# Fitting a nanobody to a rhodanese-like domain

A methionine, with its flexible, oily, sulfur-bearing side chain, sits on a helix of a rhodanese-like domain-containing protein from a Chloroflexota bacterium. Together with nearby hydrophobic residues, some acidic ones and a short loop, it forms the target site for a 124-residue nanobody.

Target sequence: MIQEVDLQRAKELIGEGIPIVDVREQRDYDSAHVPGAVHIPLNDILMDTSILPEGDILFVCNVGVTSRVASEMALAAGRANVYNMSDGTKGWVAEGNPVDSA

Starting nanobody: DVQLVESGGGLVHPGGSLRLSCAASGRTLDLALMGWFRQAPGKDREFVAAIILIFGSTYYADSVQGRFTISRDNDKNSVYLQMNSLKPEDTAVYYCAANEKGGTGFGTRSIKYWGRGTQVTVSS

Predicted structure:
């Protein structure tokens, strides 16, 4: 199942230790990303879902659209539960939350 | 087993359009992913477009985004590729591809079922 989560729920999941996968392009990830997020571009996931972390995953992109596609692909590959941050990194930043950069 | 049969290829002038079809038969209820790859002479087979059958979501290679549209007909177990604004660099053999639910993705190594291909030639 794909669970659409707002920023509050996303923070709860992150606090519980869920792996975070940022599916944006390298430039976007390097500029600003949710702390702890692992960078796996959507195209790489489409080509090979075995590169995803084990267990449940919180997918993140800019606004929740591209990360929704990643969530669908993970489910089609046999994952039981995935989470999509519907507000994305832009919402995360707009709320004043901290970010990392490369 | 699943069998994939492509059709609709041909010769077209630059700027033209073609619609490719891929008919799937056999154990098609187990399919989760379908899509198109292409291979130009002397090049590796490359991804073109995919559709996630359960959700209907589509994904495209950057080189075809905005020009090609993948779609499906659940009643006929068919997937289509509408190719508009064709360019000489689109010239290739186009292959239908499919994977089952639980497969590891749409990389060439991960694809379980391939069609035999249909030639598309864009030439003045």
């Amino acid at each position: 199942m794909i669970q659409e989560v707002d920023l509050q729920r996303a923070k709860e999941l992150i606090g519980e230790g869920i792996p975070i996968v940022d599916v944006r392009e390298q430039r976007d990830y390097d500029s600003a990303h949710v702390p702890g997020a692992v960078h796996i571009p959507l195209n790489d996931i489409l080509m090979d879902t075995s590169i995803l972390p084990e267990g449940d995953i919180l997918f993140v992109c800019n606004v929740g659209v591209t990360s929704r596609v990643a969530s669908e692909m993970a489910l089609a590959a046999g994952r039981a539960n995935v989470y999509n941050m519907s507000d994305g990194t832009k919402g995360w930043v707009a709320e004043g939350n901290p970010v990392d950069s490369a | 087993d699943v069998q994939l049969v492509e059709s609709g290829g041909g010769l077209v002038h630059p700027g033209g359009s073609l619609r490719l079809s891929c008919a799937a038969s056999g154990r098609t209820l187990d399919l989760a992913l379908m899509g198109w790859f292409r291979q130009a002479p002397g090049k590796d087979r490359e991804f073109v477009a995919a559709i996630i059958l359960i959700f209907g979501s589509t994904y495209y290679a950057d080189s075809v985004q905005g020009r090609f549209t993948i779609s499906r007909d659940n009643d006929k177990n068919s997937v289509y590729l509408q190719m508009n604004s064709l360019k000489p660099e689109d010239t290739a053999v186009y292959y239908c591809a499919a994977n089952e639910k639980g497969g590891t993705g749409f990389g060439t190594r991960s694809i379980k079922y391939w069609g035999r291909g249909t030639q598309v030639t864009v030439s003045s």

All structures and binding effects here are computed rather than measured, so they may be mistaken. Numbering runs sequentially along each chain and follows no antibody scheme.

That methionine is the target's M73, and the starting nanobody rests L33 (CDR1) and I52 (CDR2) against it. Elsewhere in CDR2, F55 covers the target's I2, E72 and L75, while S57 hydrogen-bonds to E72. CDR3 holds on through its main chain: G102, T104, F106 and G107 bond to the backbone of the target's A76, T49, L46 and M47, respectively.

Each step mutates the parent sequence, meaning the best nanobody so far.

## 1. K101G

With K101G, predicted binding comes out about equal to that of the parent sequence. The CDR3 lysine only grazes the target's A76, and glycine does the same, suggesting that the long, charged side chain contributes little. The parent sequence keeps K101.

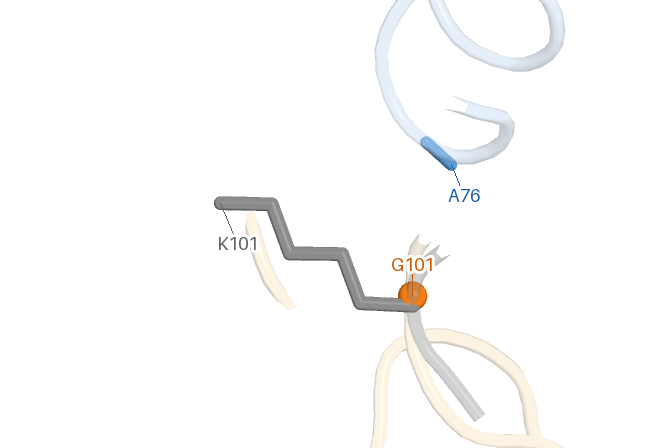
K101G beside the target's A76, with the old side chain in gray, the new residue in orange and the target in blue. In every panel, a dashed line is a polar contact in that particular model; the text goes by what most predictions agree on, which may be fewer bonds.

## 2. G105Y

Under G105Y, modelled binding to the target is worse. This CDR3 glycine lies in light contact with the target's L46, M47, D48, T49 and M73. Tyrosine presses against D48, T49 and S50, but the nanobody's neighboring T104 loses its backbone hydrogen bond to T49. Making room for the ring probably shifts the loop, and the mutation is dropped.

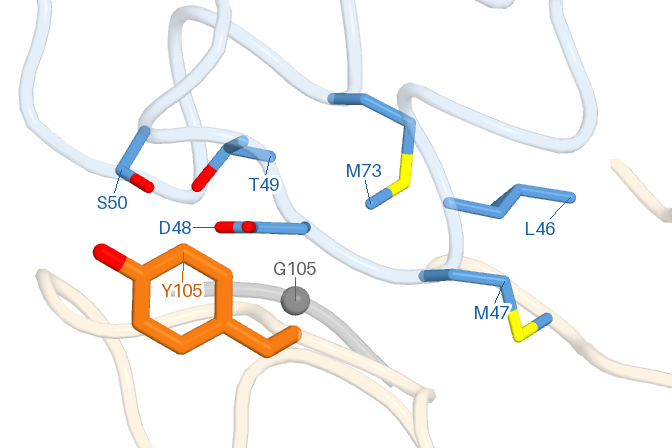
G105Y among the target's L46, M47, D48, T49, S50 and M73.

## 3. L33R

The L33R mutant is predicted to bind the target far less avidly than the parent sequence. Leucine at this CDR1 position leans on the target's M73, whereas with arginine the nanobody cannot be placed reliably, leaving no new contacts to read. A long, charged side chain is plausibly a poor partner for a nonpolar methionine. The parent sequence stands.

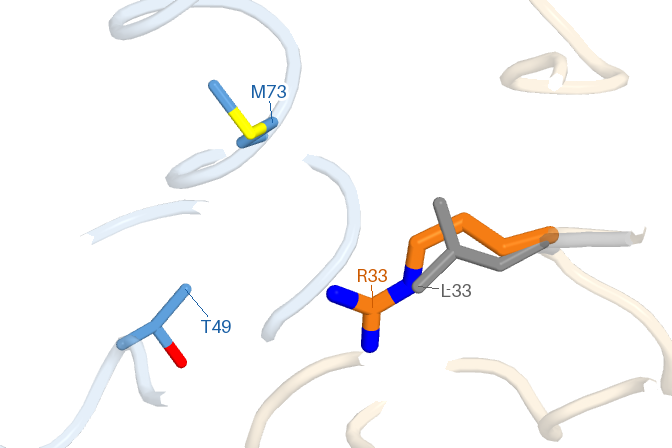
L33R with the target's T49 and M73.

## 4. L33V and T104K

If L33V and T104K are made together, binding is expected to be better. In CDR1, the smaller valine preserves the hydrophobic contact with the target's M73. In CDR3, lysine retains threonine's main-chain pairing with the target's T49 and adds a further backbone hydrogen bond to that residue.

The extra bond may secure the loop, or valine may fit more comfortably, but the effects cannot be separated. Both mutations enter the parent sequence.

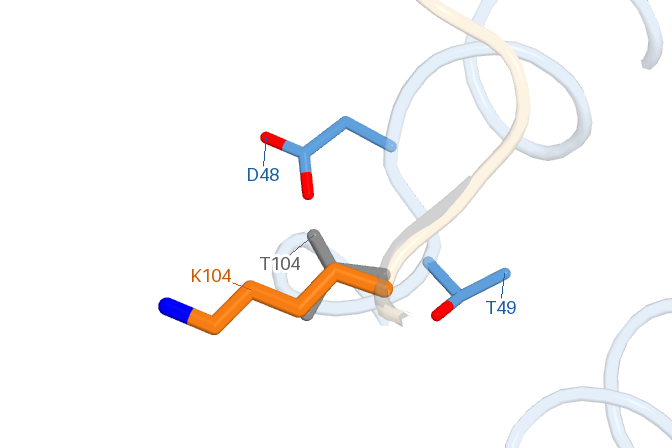
T104K next to the target's D48 and T49.

## 5. S110Y

S110Y improves predicted binding. Serine at this CDR3 position merely brushes the target's M47, while tyrosine reaches D48, lying against it and forming a hydrogen bond. The likely advantage is reach: tyrosine carries its hydroxyl farther out, on a ring that supplies contact surface of its own. Y110 is carried forward.

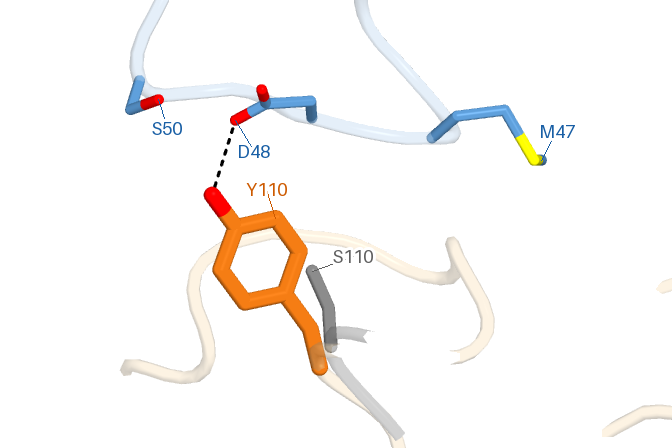
S110Y with the target's M47, D48 and S50.

## 6. G105F

With G105F, computed binding comes out far weaker than for the parent sequence. In place of glycine's glancing contacts, phenylalanine sits against the target's L46, T49, M73 and A76. The nanobody's F47 and F106 also gain contact with L46, and its K104 with S50.

However, the nanobody's V33 comes away from M73, and K104 loses its added hydrogen bond to T49. The ring seems to win its contacts by disturbing a better arrangement, so glycine stays.

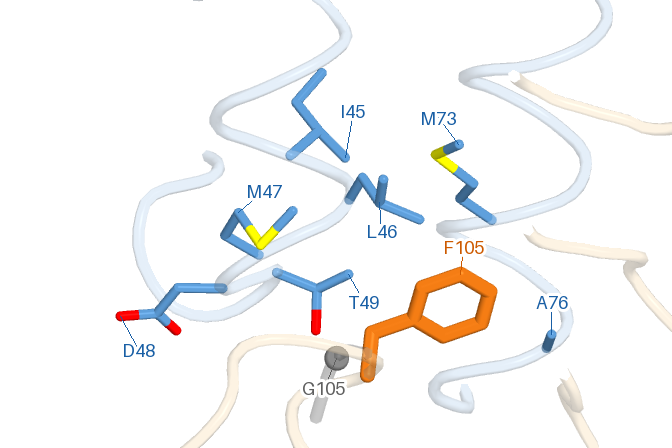
G105F among the target's I45, L46, M47, D48, T49, M73 and A76.

## 7. V33L and F55L

Under V33L and F55L, predicted binding is essentially unaffected. Position 33 touches the target's M73 with either side chain. In CDR2, L55 gives up phenylalanine's contacts with the target's I2 and L75, but stays against E72 and gains a backbone hydrogen bond to it.

The nanobody's adjacent I54 also forms a backbone hydrogen bond to E72 and settles against E72 and A76. These gains may offset the loss of the ring. Neither mutation is kept.

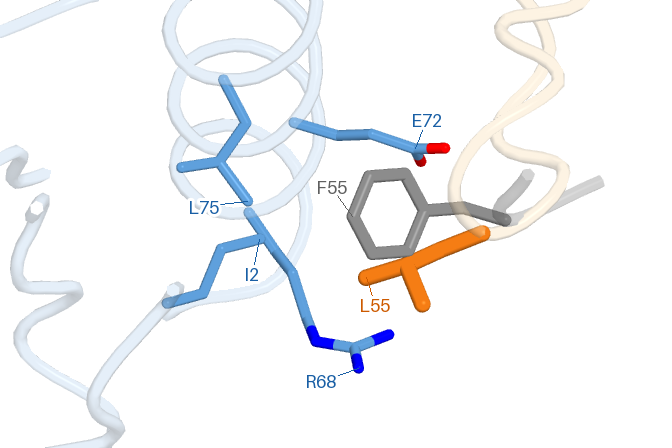
F55L with the target's I2, R68, E72 and L75.

## 8. S57N and E100K

The mutant carrying S57N and E100K is expected to bind much as the parent sequence does. In CDR2, asparagine maintains serine's hydrogen bond to the target's E72, adds one involving the backbone and meets V69. The nanobody's I54 gains a backbone hydrogen bond to E72 and contact with E72 and L75.

In CDR3, E100 skims the target's A76, while K100 finds no lasting partner. The added contacts bring no clear net benefit, and the pair is set aside.

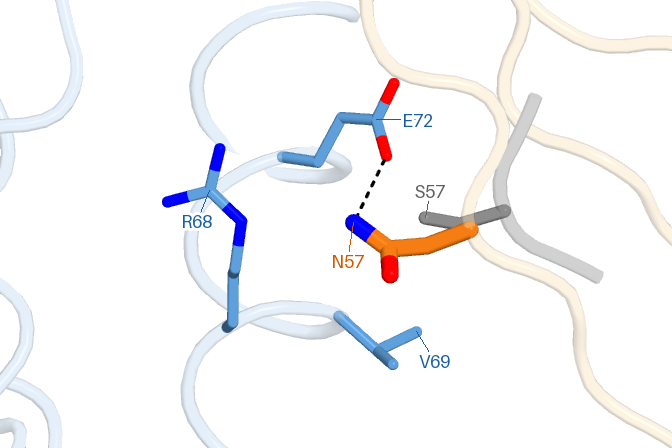
S57N beside the target's R68, V69 and E72.

## 9. K101D

If K101D is made, binding is predicted to be comparable. Lysine grazes the target's A76, and aspartate makes similarly faint contact with L75 and A76. Tolerance of a full charge reversal suggests that this position has no important electrostatic partner. The parent sequence is unchanged.

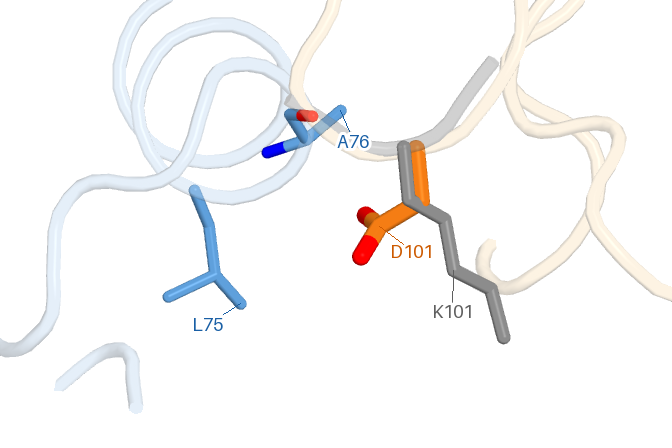
K101D near the target's L75 and A76.

## 10. K101R

K101R has no appreciable effect on modelled binding. Arginine keeps both the positive charge and the slight contact with the target's A76. With glycine, aspartate and arginine all behaving like lysine, position 101 appears peripheral to the interface. Lysine remains.

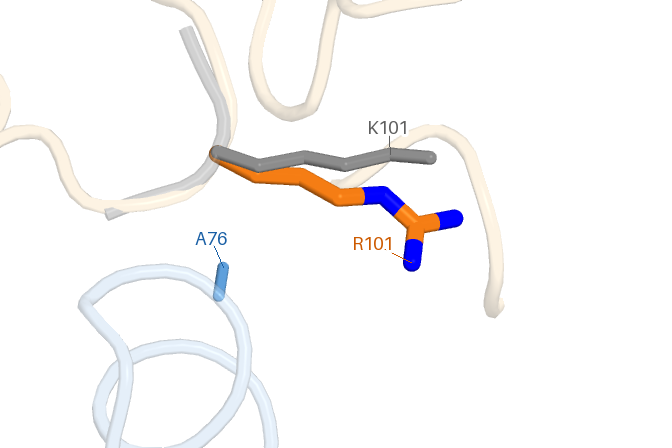
K101R near the target's A76.

## 11. F55D

With F55D, predicted binding comes out much weaker than for the parent sequence. Phenylalanine spans the target's I2, E72 and L75, but aspartate retains only E72, bringing negative charges close together. The nanobody's S57 also loses its hydrogen bond to E72.

Leucine gave up I2 and L75 in step 7 without an overall penalty, albeit alongside another mutation and with new contacts. That points to repulsion and the broken bond as likely causes here. F55 is retained.

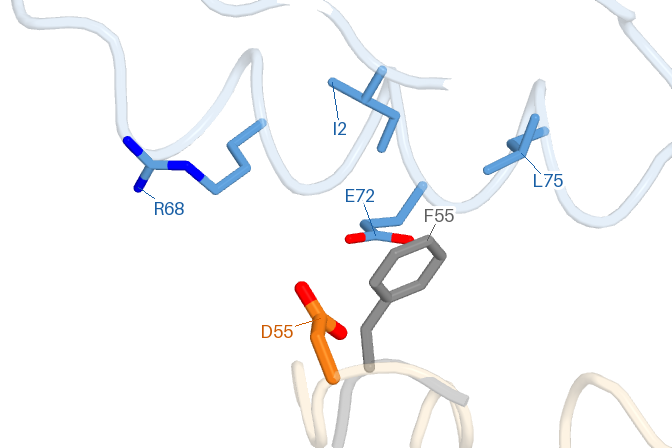
F55D with the target's I2, R68, E72 and L75.

## 12. G105E

Under G105E, computed binding is far worse. No trustworthy bound arrangement emerges, so any explanation rests on glycine's surroundings. Glutamate would bring bulk and charge near the target's hydrophobic L46, M47 and M73, and might also repel D48. The mutation is discarded.

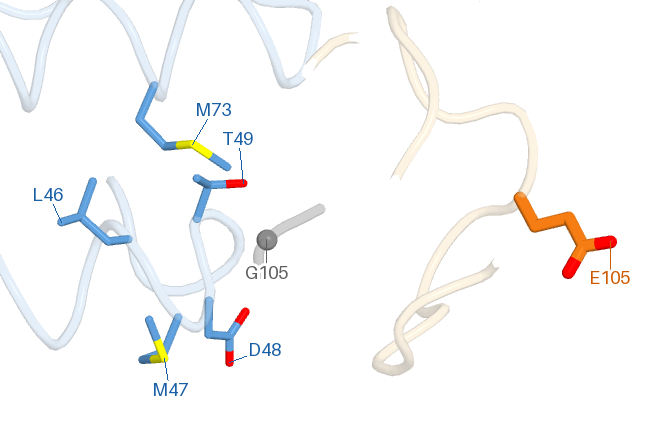
G105E laid onto the parent sequence's pose, with the target's L46, M47, D48, T49 and M73.

## 13. G105L and G107P

The mutant combining G105L and G107P is predicted to bind far less avidly than the parent sequence. Its position on the target is too uncertain to assign contacts.

In the parent sequence, G105 lies close along the target's L46 to T49 stretch, and G107 bonds to the backbone of M47. Leucine could crowd the former site, while proline restricts the main chain and lacks an amide hydrogen to donate. Either or both could be responsible, and both glycines stay.

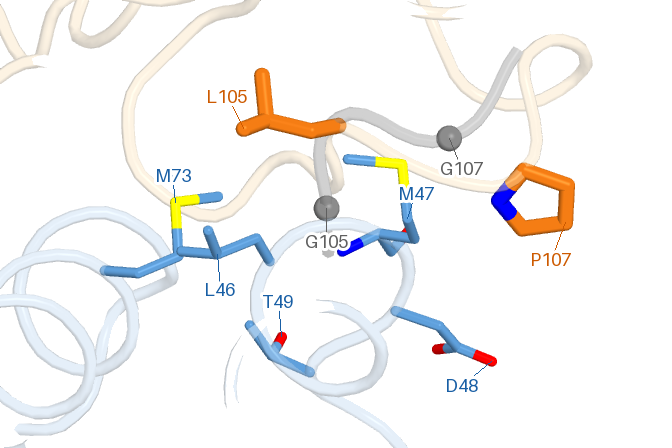
G105L and G107P laid onto the parent sequence's pose, with the target's L46, M47, D48, T49 and M73.

## 14. Y110H

If Y110H is made, binding is expected to be comparable. Like tyrosine, histidine rests against the target's D48 and hydrogen-bonds to it. This fits the idea that a polar ring with enough reach suits the position. With no clear gain, the parent sequence keeps Y110.

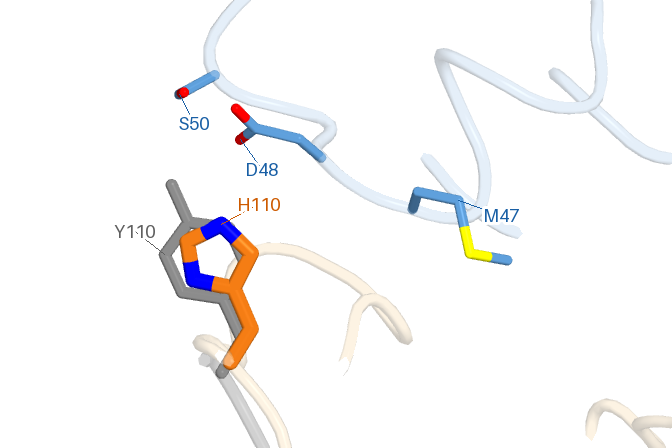
Y110H with the target's M47, D48 and S50.

## 15. S57L

S57L greatly weakens predicted binding. Leucine contacts the target's V69 and E72, but its side chain cannot replace serine's hydrogen bond to E72. The nanobody's F55 also loses touch with I2, although its F106 gains a backbone bond with M47.

Asparagine preserved the E72 bond and was tolerated as part of step 8, so the glutamate probably needs a polar partner here. S57 stays.

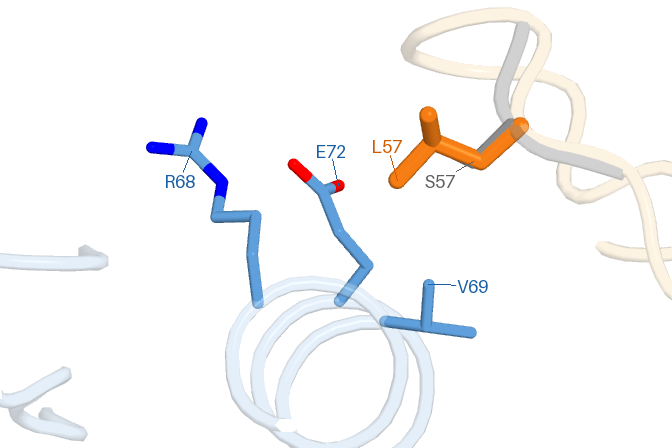
S57L beside the target's R68, V69 and E72.

## 16. N99I

With N99I, modelled binding comes out stronger than for the parent sequence. Asparagine at this CDR3 position has no consistent contact with the target, and isoleucine only just reaches M73. So slight a contact hardly explains the gain. Isoleucine may make the methionine's surroundings more hydrophobic or help steady the loop. The mutation is kept.

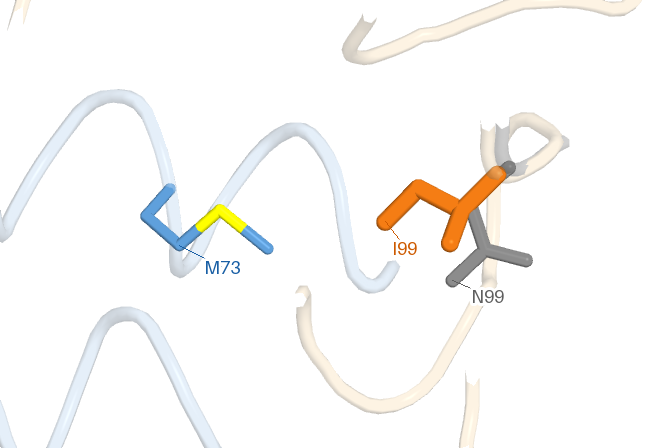
N99I near the target's M73.

## The resulting nanobody

The best design comes from step 16 and carries L33V, N99I, T104K and S110Y. It is predicted to bind far better than the starting nanobody, with a confidently modelled interface.

Final sequence: DVQLVESGGGLVHPGGSLRLSCAASGRTLDLAVMGWFRQAPGKDREFVAAIILIFGSTYYADSVQGRFTISRDNDKNSVYLQMNSLKPEDTAVYYCAAIEKGGKGFGTRYIKYWGRGTQVTVSS

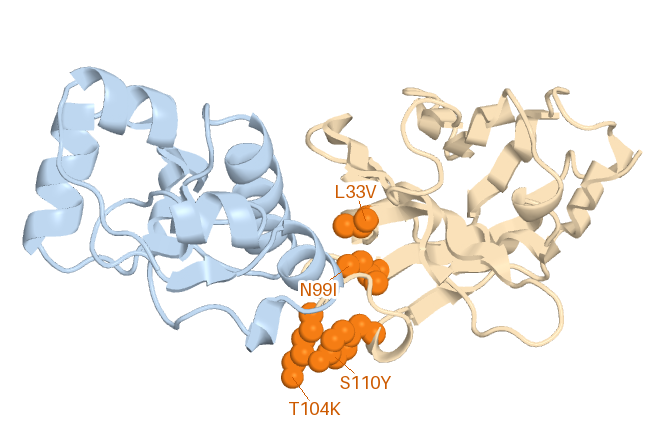
The whole final complex, with the target in pale blue, the nanobody in pale orange and the side chains that differ from the start as orange spheres.

## What this target wants from a binder

The predictions favor hydrophobic company for the target's M73, supplied by the nanobody's V33 and I52 and, more distantly, I99. Framework residue F47 covers the target's M47, while Y59 in CDR2 lies across L42, N43 and L46 and hydrogen-bonds to N43. The roles of F47, I52 and Y59 rest on the structure alone, since none is mutated.

They also favor a CDR3 whose backbone runs close to the target, bonding through G102, K104, F106 and G107, with glycine at 105. The target's D48 suits a hydrogen-bonding ring at 110, either tyrosine or histidine, and forms a salt bridge with the nanobody's R109 in the final model. The target's E72 suits a small hydrogen-bond donor at 57 and a hydrophobic residue at 55. Position 101 accepts every replacement tried.

The choices to avoid in the nanobody, according to these predictions, are arginine at 33, a negative charge at 55, a nonpolar side chain at 57, and bulk or charge at 105. Extra contact appears to be a poor trade when it costs the hydrogen bonds to the target's T49 or E72.